# A helical minibinder against lipoprotein LpqN

Target, lipoprotein LpqN: MRTPRLRVPLAFALALVTGAALTGCGTPPWEDGGGSAPDGSATPTATAPAPVPNDLSSGSTQRELQAGAVSATVDYWSPLSMDQWTPGALKPLNMSLTTTVTPDDGKKVYLQQASVVAIPATATGQLAPLAAQTDTATVNPGYLVLSPQSYSQTFQIGAVPEEADRVILQITYDFLMQTAPDSADYAKQTATDVLTVALTAPPAP

Starting binder: DDEEEVMEEIDELREELFELFKLMQEARKDPDNPDLKKEAFIFIARIIKKFKRVAKNAEKFDDEDLIERFRRLAEIFKQLIFQ

The site on the target includes a strand surface carrying Ser60, Asp75, Trp77, Asn94, Ser96, Asp135 and Ser152 to Thr154. Target loops add Gly59, Val139, Tyr143, Leu144 and Pro148 to Ser150, and helical segments present Leu10, Leu14, Val17 and Trp30. The binder has 83 residues and three helices. Helices 1 and 3 meet the strands and loops, while helix 2 faces the target's helical segments.

Every structure and outcome here is computed, and none is measured. Each step makes one or two substitutions in the template, the best binder so far, and is compared with it.

## Charged side chains across the binder face

Step 1 changes binder arginine 14 to leucine and arginine 72 to glutamate, and the predicted outcome for binding is a loss. In the template, Arg14 on helix 1 lies against target Ser96 and hydrogen-bonds to target Ser150. Arg72 on helix 3 forms a salt bridge with target Asp135 and hydrogen bonds to the target's Tyr143 and Ser152 backbone.

The variant cannot be placed reliably. Leucine has no polar group, and glutamate would bring a negative charge toward target Asp135, so either substitution could be responsible.

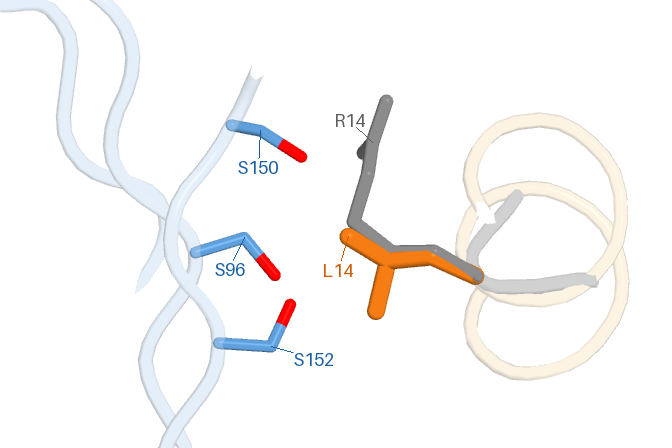
Arginine 14 to leucine near target Ser96, Ser150 and Ser152, overlaid on the template pose, with the old side chain gray, the new one orange and target residues blue. Dashes in these pictures mark polar contacts in a single prediction; the discussion ignores those that don't recur across predictions.

Step 2, binder glutamate 59 to alanine: essentially no change in predicted binding. This helix 2 glutamate only grazes target Arg5, Leu10 and Ala11, and alanine makes no lasting contact, so little seems to depend on the position in this template. New contacts elsewhere, including a hydrogen bond from binder Gln79 to target Asn94, bring no net benefit. The starting design remains the template.

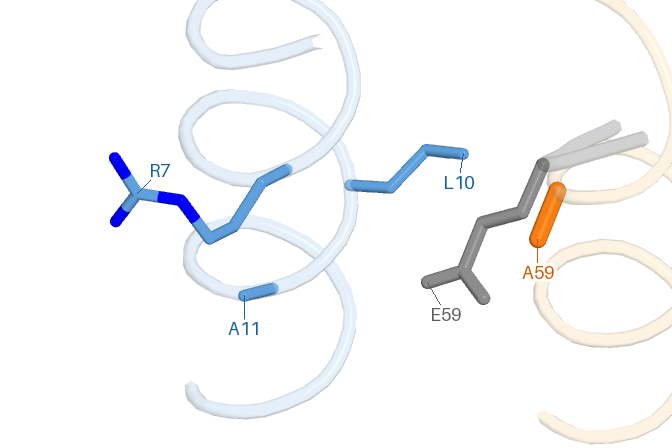
Glutamate 59 to alanine, with target Arg7, Leu10 and Ala11.

## Around target Trp77

Step 3 takes binder phenylalanine 21 to tyrosine, and predicted affinity declines from that of the template. Phe21, on helix 1, rests against target Gly59, Ser60 and Trp77. Tyrosine adds only a hydroxyl, which may lack room or a partner in the ring's orientation, but there is no dependable model of the variant complex to confirm this.

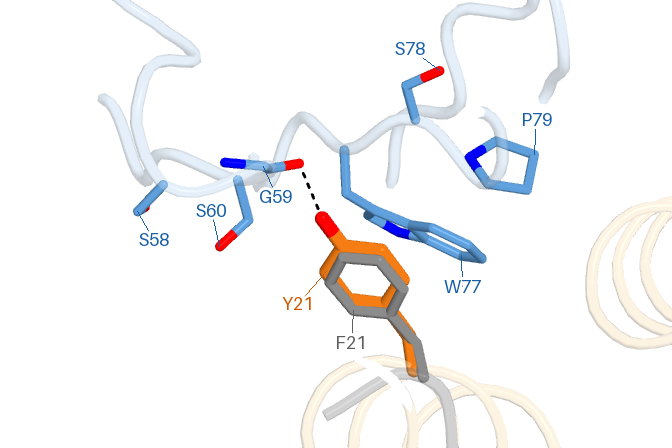
Phenylalanine 21 to tyrosine, among target Ser58 to Ser60 and Trp77 to Pro79.

In step 4, changing binder phenylalanine 21 to lysine and glutamate 64 to threonine yields a design expected to grip the target far less firmly. Its bound position is uncertain. Glu64 on helix 3 has no persistent target contact, so the likelier cause is the exchange of an aromatic ring for a charge beside target Trp77, although the two substitutions are not separated.

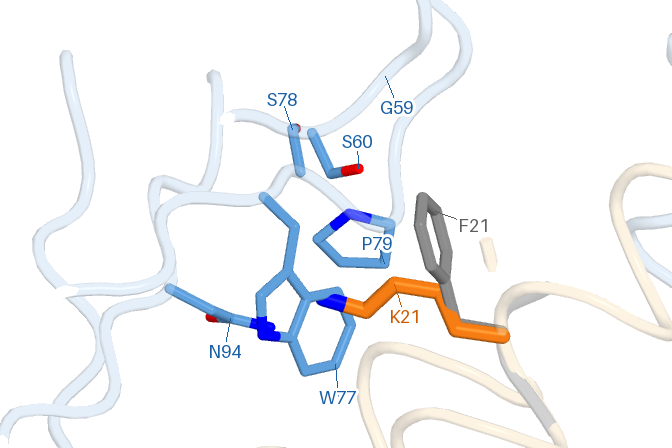
Phenylalanine 21 to lysine, overlaid on the template pose near target Gly59, Ser60, Trp77 and Asn94.

Step 5 changes binder isoleucine 76 to glutamine, and the complex is predicted to form more readily. Ile76 on helix 3 touches target Trp77. Glutamine keeps that contact, reaches target Asn94 and hydrogen-bonds to the backbone of target Gln153. It probably suits this spot because its methylene groups can lie against the ring while its amide satisfies a polar group on the strand. Gln76 enters the template.

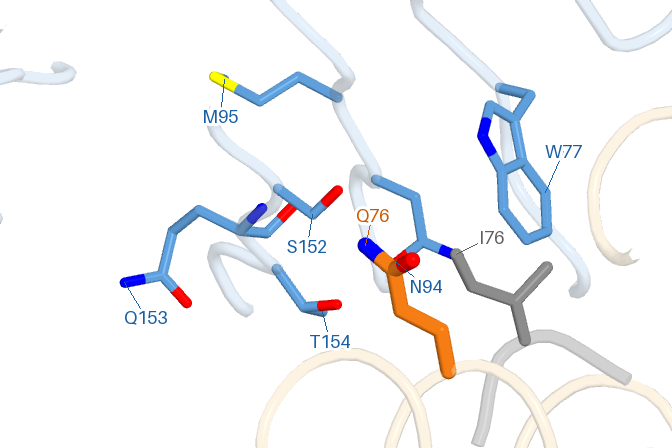
Isoleucine 76 to glutamine, with target Trp77, Asn94 and Gln153.

For step 6, binder phenylalanine 18 to valine, the computed binding outcome against the new template is a large loss. Phe18 on helix 1 spans target Ser60, Asp75 and Trp77, whereas valine reaches only the latter two. A small branched side chain presumably covers this surface poorly, and it is also less favorable in a helix. Contacts gained elsewhere, such as a bond from binder Gln76 to the target's Met95 backbone, do not compensate.

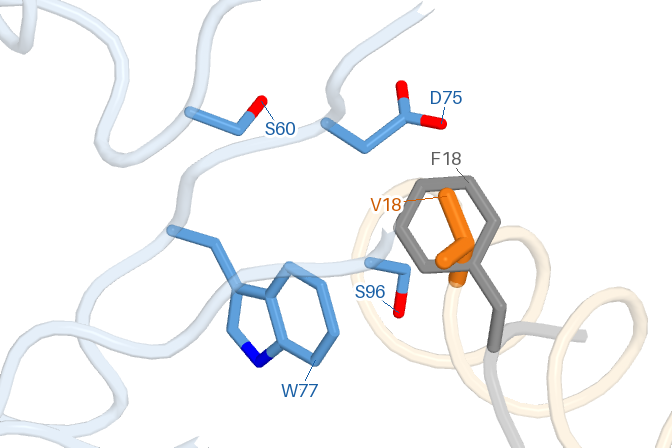
Phenylalanine 18 to valine, with target Ser60, Asp75, Trp77 and Ser96.

## The serine-rich strands and adjoining loops

Step 7, binder arginine 14 to asparagine with arginine 69 to lysine: a worse binder in the prediction. Asn14 keeps hydrogen bonds to target Ser96 and Ser150 and adds one to Ser152, but loses the arginine's packing. On helix 3, Arg69 bonds to the backbone of target Leu144 and Ser150, while lysine bonds to target Gln149 instead.

Binder Phe21 also loses touch with target Ser60, and binder Gln76 with target Trp77. The new hydrogen bonds apparently cannot replace what the long arginines provide, though neither substitution can be singled out.

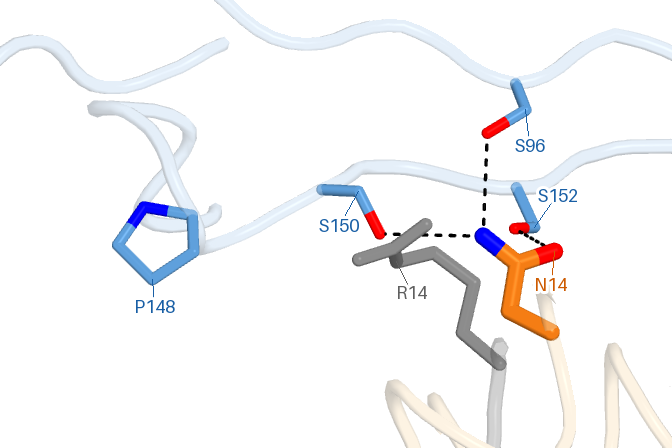
Arginine 14 to asparagine, with target Ser96, Pro148, Ser150 and Ser152.

Step 8 takes binder phenylalanine 21 to glutamine and phenylalanine 77 to leucine, and predicted affinity improves over the template. Gln21 stays against target Trp77 and hydrogen-bonds to target Ser60, whose hydroxyl is a natural partner for an amide. Binder position 77, on helix 3, has no stable target contact with either side chain.

Elsewhere, binder Arg14 gains a salt bridge to target Asp75, and binder Asp11 and Gln25 settle against target Pro148 and Gly59, respectively. Binder Arg28 loses its packing with target Trp30. Helix 1 may be seated better, but the credit belongs to the pair. Gln21 and Leu77 are both carried forward.

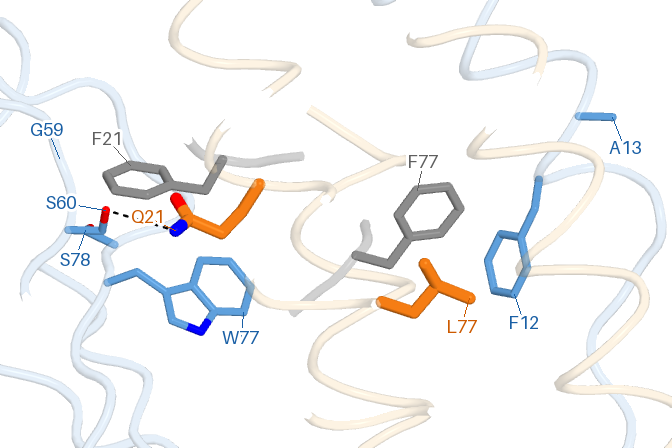
Phenylalanine 21 to glutamine and phenylalanine 77 to leucine, with target Phe12, Ala13, Ser60 and Trp77.

In step 9, changing binder lysine 22 to arginine and aspartate 65 to glutamate gives a design predicted to hold the target far less firmly. In the template, Lys22 on helix 1 just brushes target Ser60, and Asp65 on helix 3 skims target Val139 and Tyr143. Both substitutions preserve charge while adding bulk. The variant has no trustworthy pose, and these light contacts do not explain so large a loss.

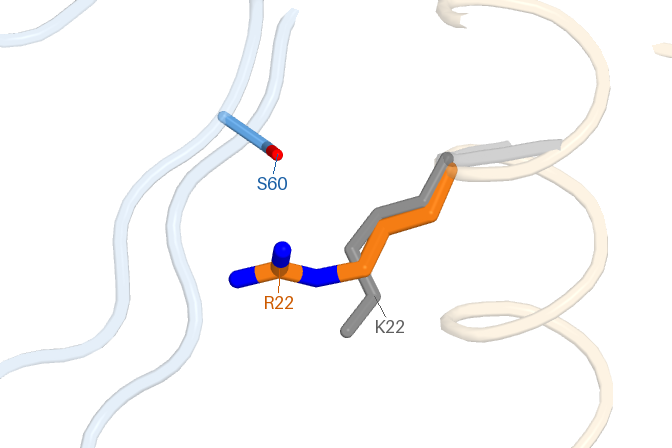
Lysine 22 to arginine, overlaid on the template pose beside target Ser60.

Step 10 changes binder arginine 14 to aspartate, and the modelled complex forms much less readily. Arg14 pairs with target Asp75, lies along target Ser96 and Ser150, and hydrogen-bonds to the latter. No reliable placement emerges for the variant. Aspartate is probably too short to cover the serines, and its charge would oppose that of target Asp75.

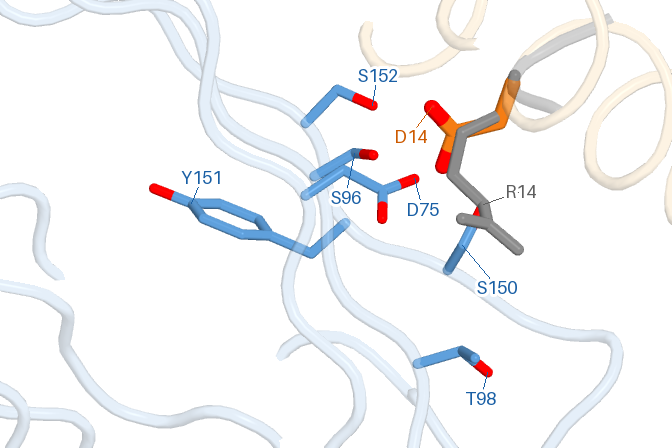
Arginine 14 to aspartate, overlaid on the template pose near target Asp75, Ser96 and Ser150.

For step 11, binder aspartate 11 to leucine with arginine 69 to lysine, the predicted result is a large loss of binding. On helix 1, Leu11 keeps the aspartate's contact with target Pro148 but gives up its hydrogen bond to target Ser150. Lys69 retains the bond to the target's Leu144 backbone, yet trades the Ser150 backbone for Gln149.

Both substitutions thus take a partner away from target Ser150. That is a plausible shared cause, and a new bond from binder Arg14 to target Ser96 does not make up the loss.

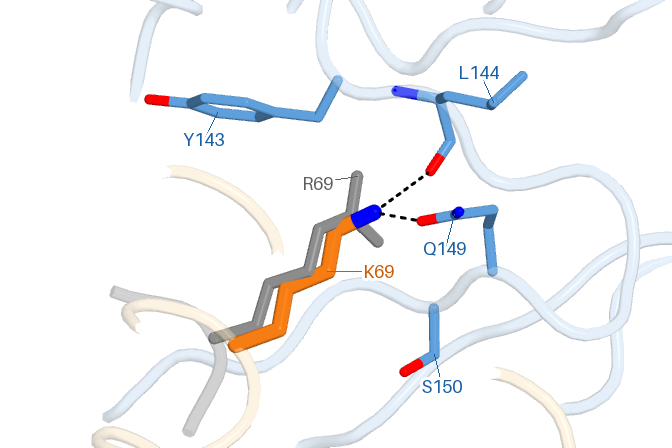
Arginine 69 to lysine, with target Tyr143, Leu144, Gln149 and Ser150.

Step 12, binder aspartate 11 to phenylalanine with phenylalanine 70 to methionine: a far worse binder by prediction. Phe11 lies against target Thr98 and Pro148 but cannot make the aspartate's bond to Ser150. Met70 on helix 3 touches target Leu10, where the template's Phe70 has no consistent contact.

Binder Arg14 gains bonds to target Ser96, and binder Gln21 switches from target Ser60 to the Ser78 backbone. Added nonpolar contact seems a poor exchange for the Asp11 hydrogen bond, although position 11 is again not changed alone.

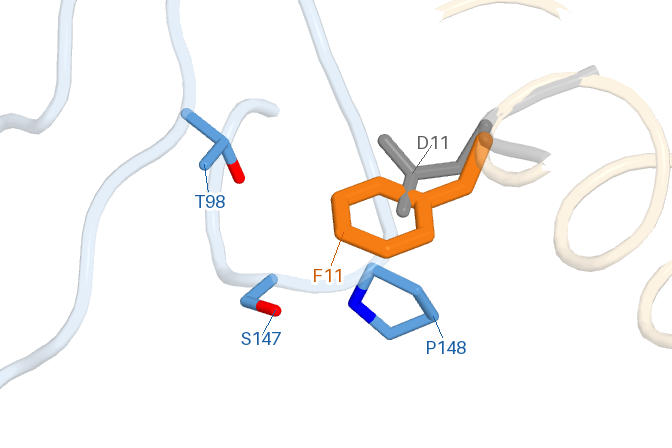
Aspartate 11 to phenylalanine near target Thr98, Ser147 and Pro148, with the template overlaid on the new pose.

Step 13 takes binder arginine 14 to asparagine alone, and computed affinity falls far below the template's. The variant's position on the target is unresolved. A short, neutral amide cannot reproduce the salt bridge to target Asp75 and probably loses the packing along target Ser96 and Ser150. The drop is larger than in step 7, perhaps because that earlier template had no such salt bridge to lose.

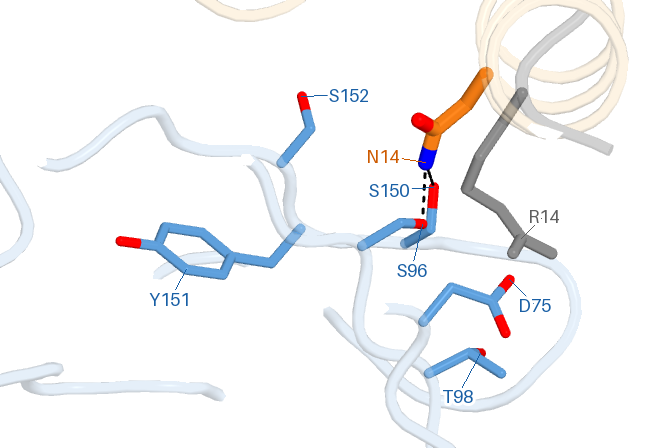
Arginine 14 to asparagine, overlaid on the template pose near target Asp75, Ser96, Ser150 and Ser152.

## Along helices 3 and 1

In step 14, changing binder lysine 78 to leucine yields a design expected to grip the target less firmly. Neither side chain keeps a steady hold on the target from this helix 3 position, so the contacts leave the result unexplained. Lys78 stays.

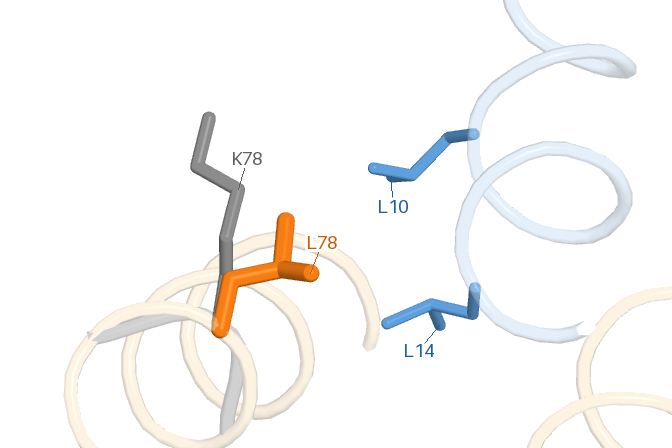
Lysine 78 to leucine with target Leu10 and Leu14, the template overlaid on the new pose.

Step 15 changes binder glutamine 25 to leucine and glutamine 83 to phenylalanine, and the complex is predicted to form far less readily. Gln25 on helix 1 hydrogen-bonds to the backbone of target Gly59, and the terminal Gln83 to that of target Pro79. Leu25 instead lies against target Ser58 and Gly59, and Phe83 against target Pro79, Leu80 and Pro92. Each substitution swaps a backbone hydrogen bond for nonpolar contact, possibly leaving polar groups covered but unpaired. Their separate costs are unknown.

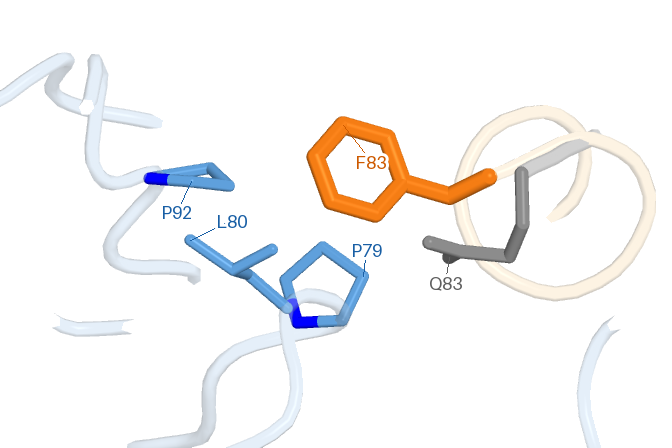
Glutamine 83 to phenylalanine near target Pro79, Leu80 and Pro92, with the template overlaid on the new pose.

For step 16, binder aspartate 65 to glutamate alone, the modelled binding outcome is a large loss. The longer side chain presses against target Val139 and Tyr143, which aspartate hardly reaches, and binder Gln21 loses its bond to target Ser60. Pushing a carboxylate onto a largely nonpolar patch may cost hydration and shift the binder. This substitution could be enough to account for step 9, though that does not show arginine 22 to be harmless.

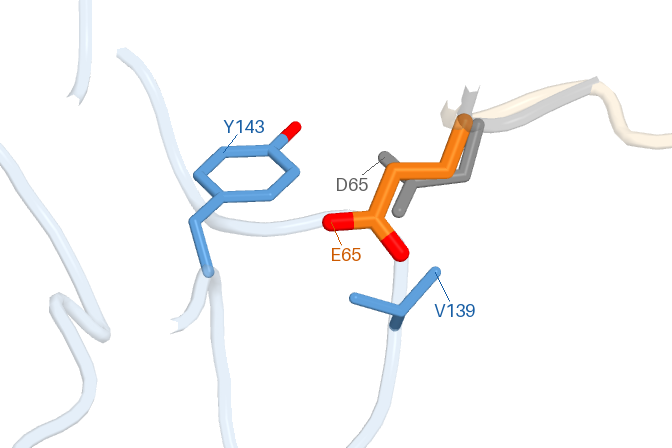
Aspartate 65 to glutamate beside target Val139 and Tyr143, with the template overlaid on the new pose.

Step 17, binder methionine 7 to phenylalanine with glutamine 21 to histidine: a better binder in the prediction. Phe7 on helix 1 lies against target Gln149, as methionine does, but offers a broader, more rigid surface. His21 keeps the contact with target Trp77, adds one with target Gly59, and hydrogen-bonds to the Gly59 backbone in place of Ser60. Histidine may combine the packing of a ring with the polarity that glutamine supplies.

Binder Ala40, Asp65 and Leu77 gain contacts with target Trp30, Val139 and Val17, respectively, while binder Gln25 loses its packing against target Gly59. Neither substitution is isolated, and both are kept.

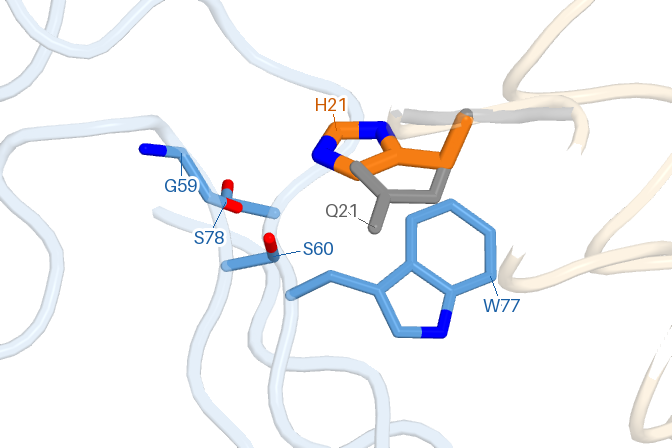
Glutamine 21 to histidine near target Gly59, Ser60, Trp77 and Ser78, with the template overlaid on the new pose.

## The whole interface

The step 17 design is the best overall and is predicted to bind far better than the start, with a confidently modelled interface. It differs from the starting binder at Phe7, His21, Gln76 and Leu77.

Final binder: DDEEEVFEEIDELREELFELHKLMQEARKDPDNPDLKKEAFIFIARIIKKFKRVAKNAEKFDDEDLIERFRRLAEQLKQLIFQ

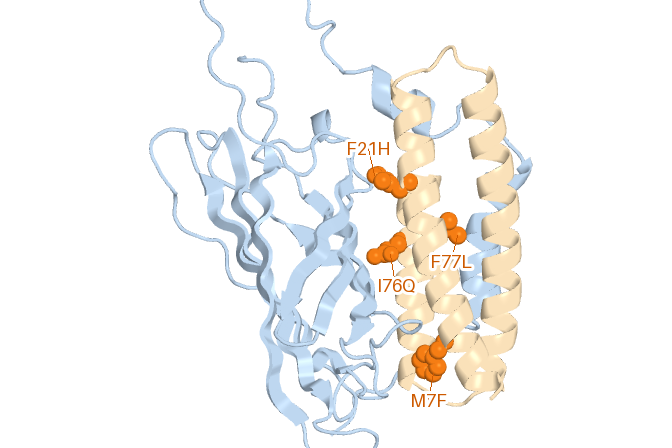
The final complex, with the target pale blue, the binder pale orange and the side chains that differ from the start as orange spheres.

The predictions favor a binder that surrounds target Trp77 with side chains able to pack closely and, in places, hydrogen-bond. Single substitutions support phenylalanine over valine at binder position 18 and glutamine over isoleucine at 76. Histidine and glutamine at 21 each appear in an improved pair of substitutions, whereas tyrosine and a pair containing lysine fare worse.

They also favor keeping the polar network around target Ser150, made by binder Asp11, Arg14 and Arg69. The evidence is strongest for Arg14, which also reaches target Asp75. Support for binder Asp11 and Arg69, and for Arg72 opposite target Asp135, comes only from paired substitutions. In the final model, binder Met24, Ala40 and Ile44 cover target Trp30, and binder Ile48, Phe51, Ile67, Phe70, Leu77 and Phe82 line the target's hydrophobic stretch from Leu10 to Ala20, although these contacts are largely untested.

The predictions argue against shortening binder Arg14 or removing its positive charge, shrinking Phe18, lengthening Asp65 and putting leucine at 78. They also disfavor the variants that trade hydrogen bonds at binder positions 11, 25 and 83 for hydrophobic bulk, even where the new side chain touches more of the target.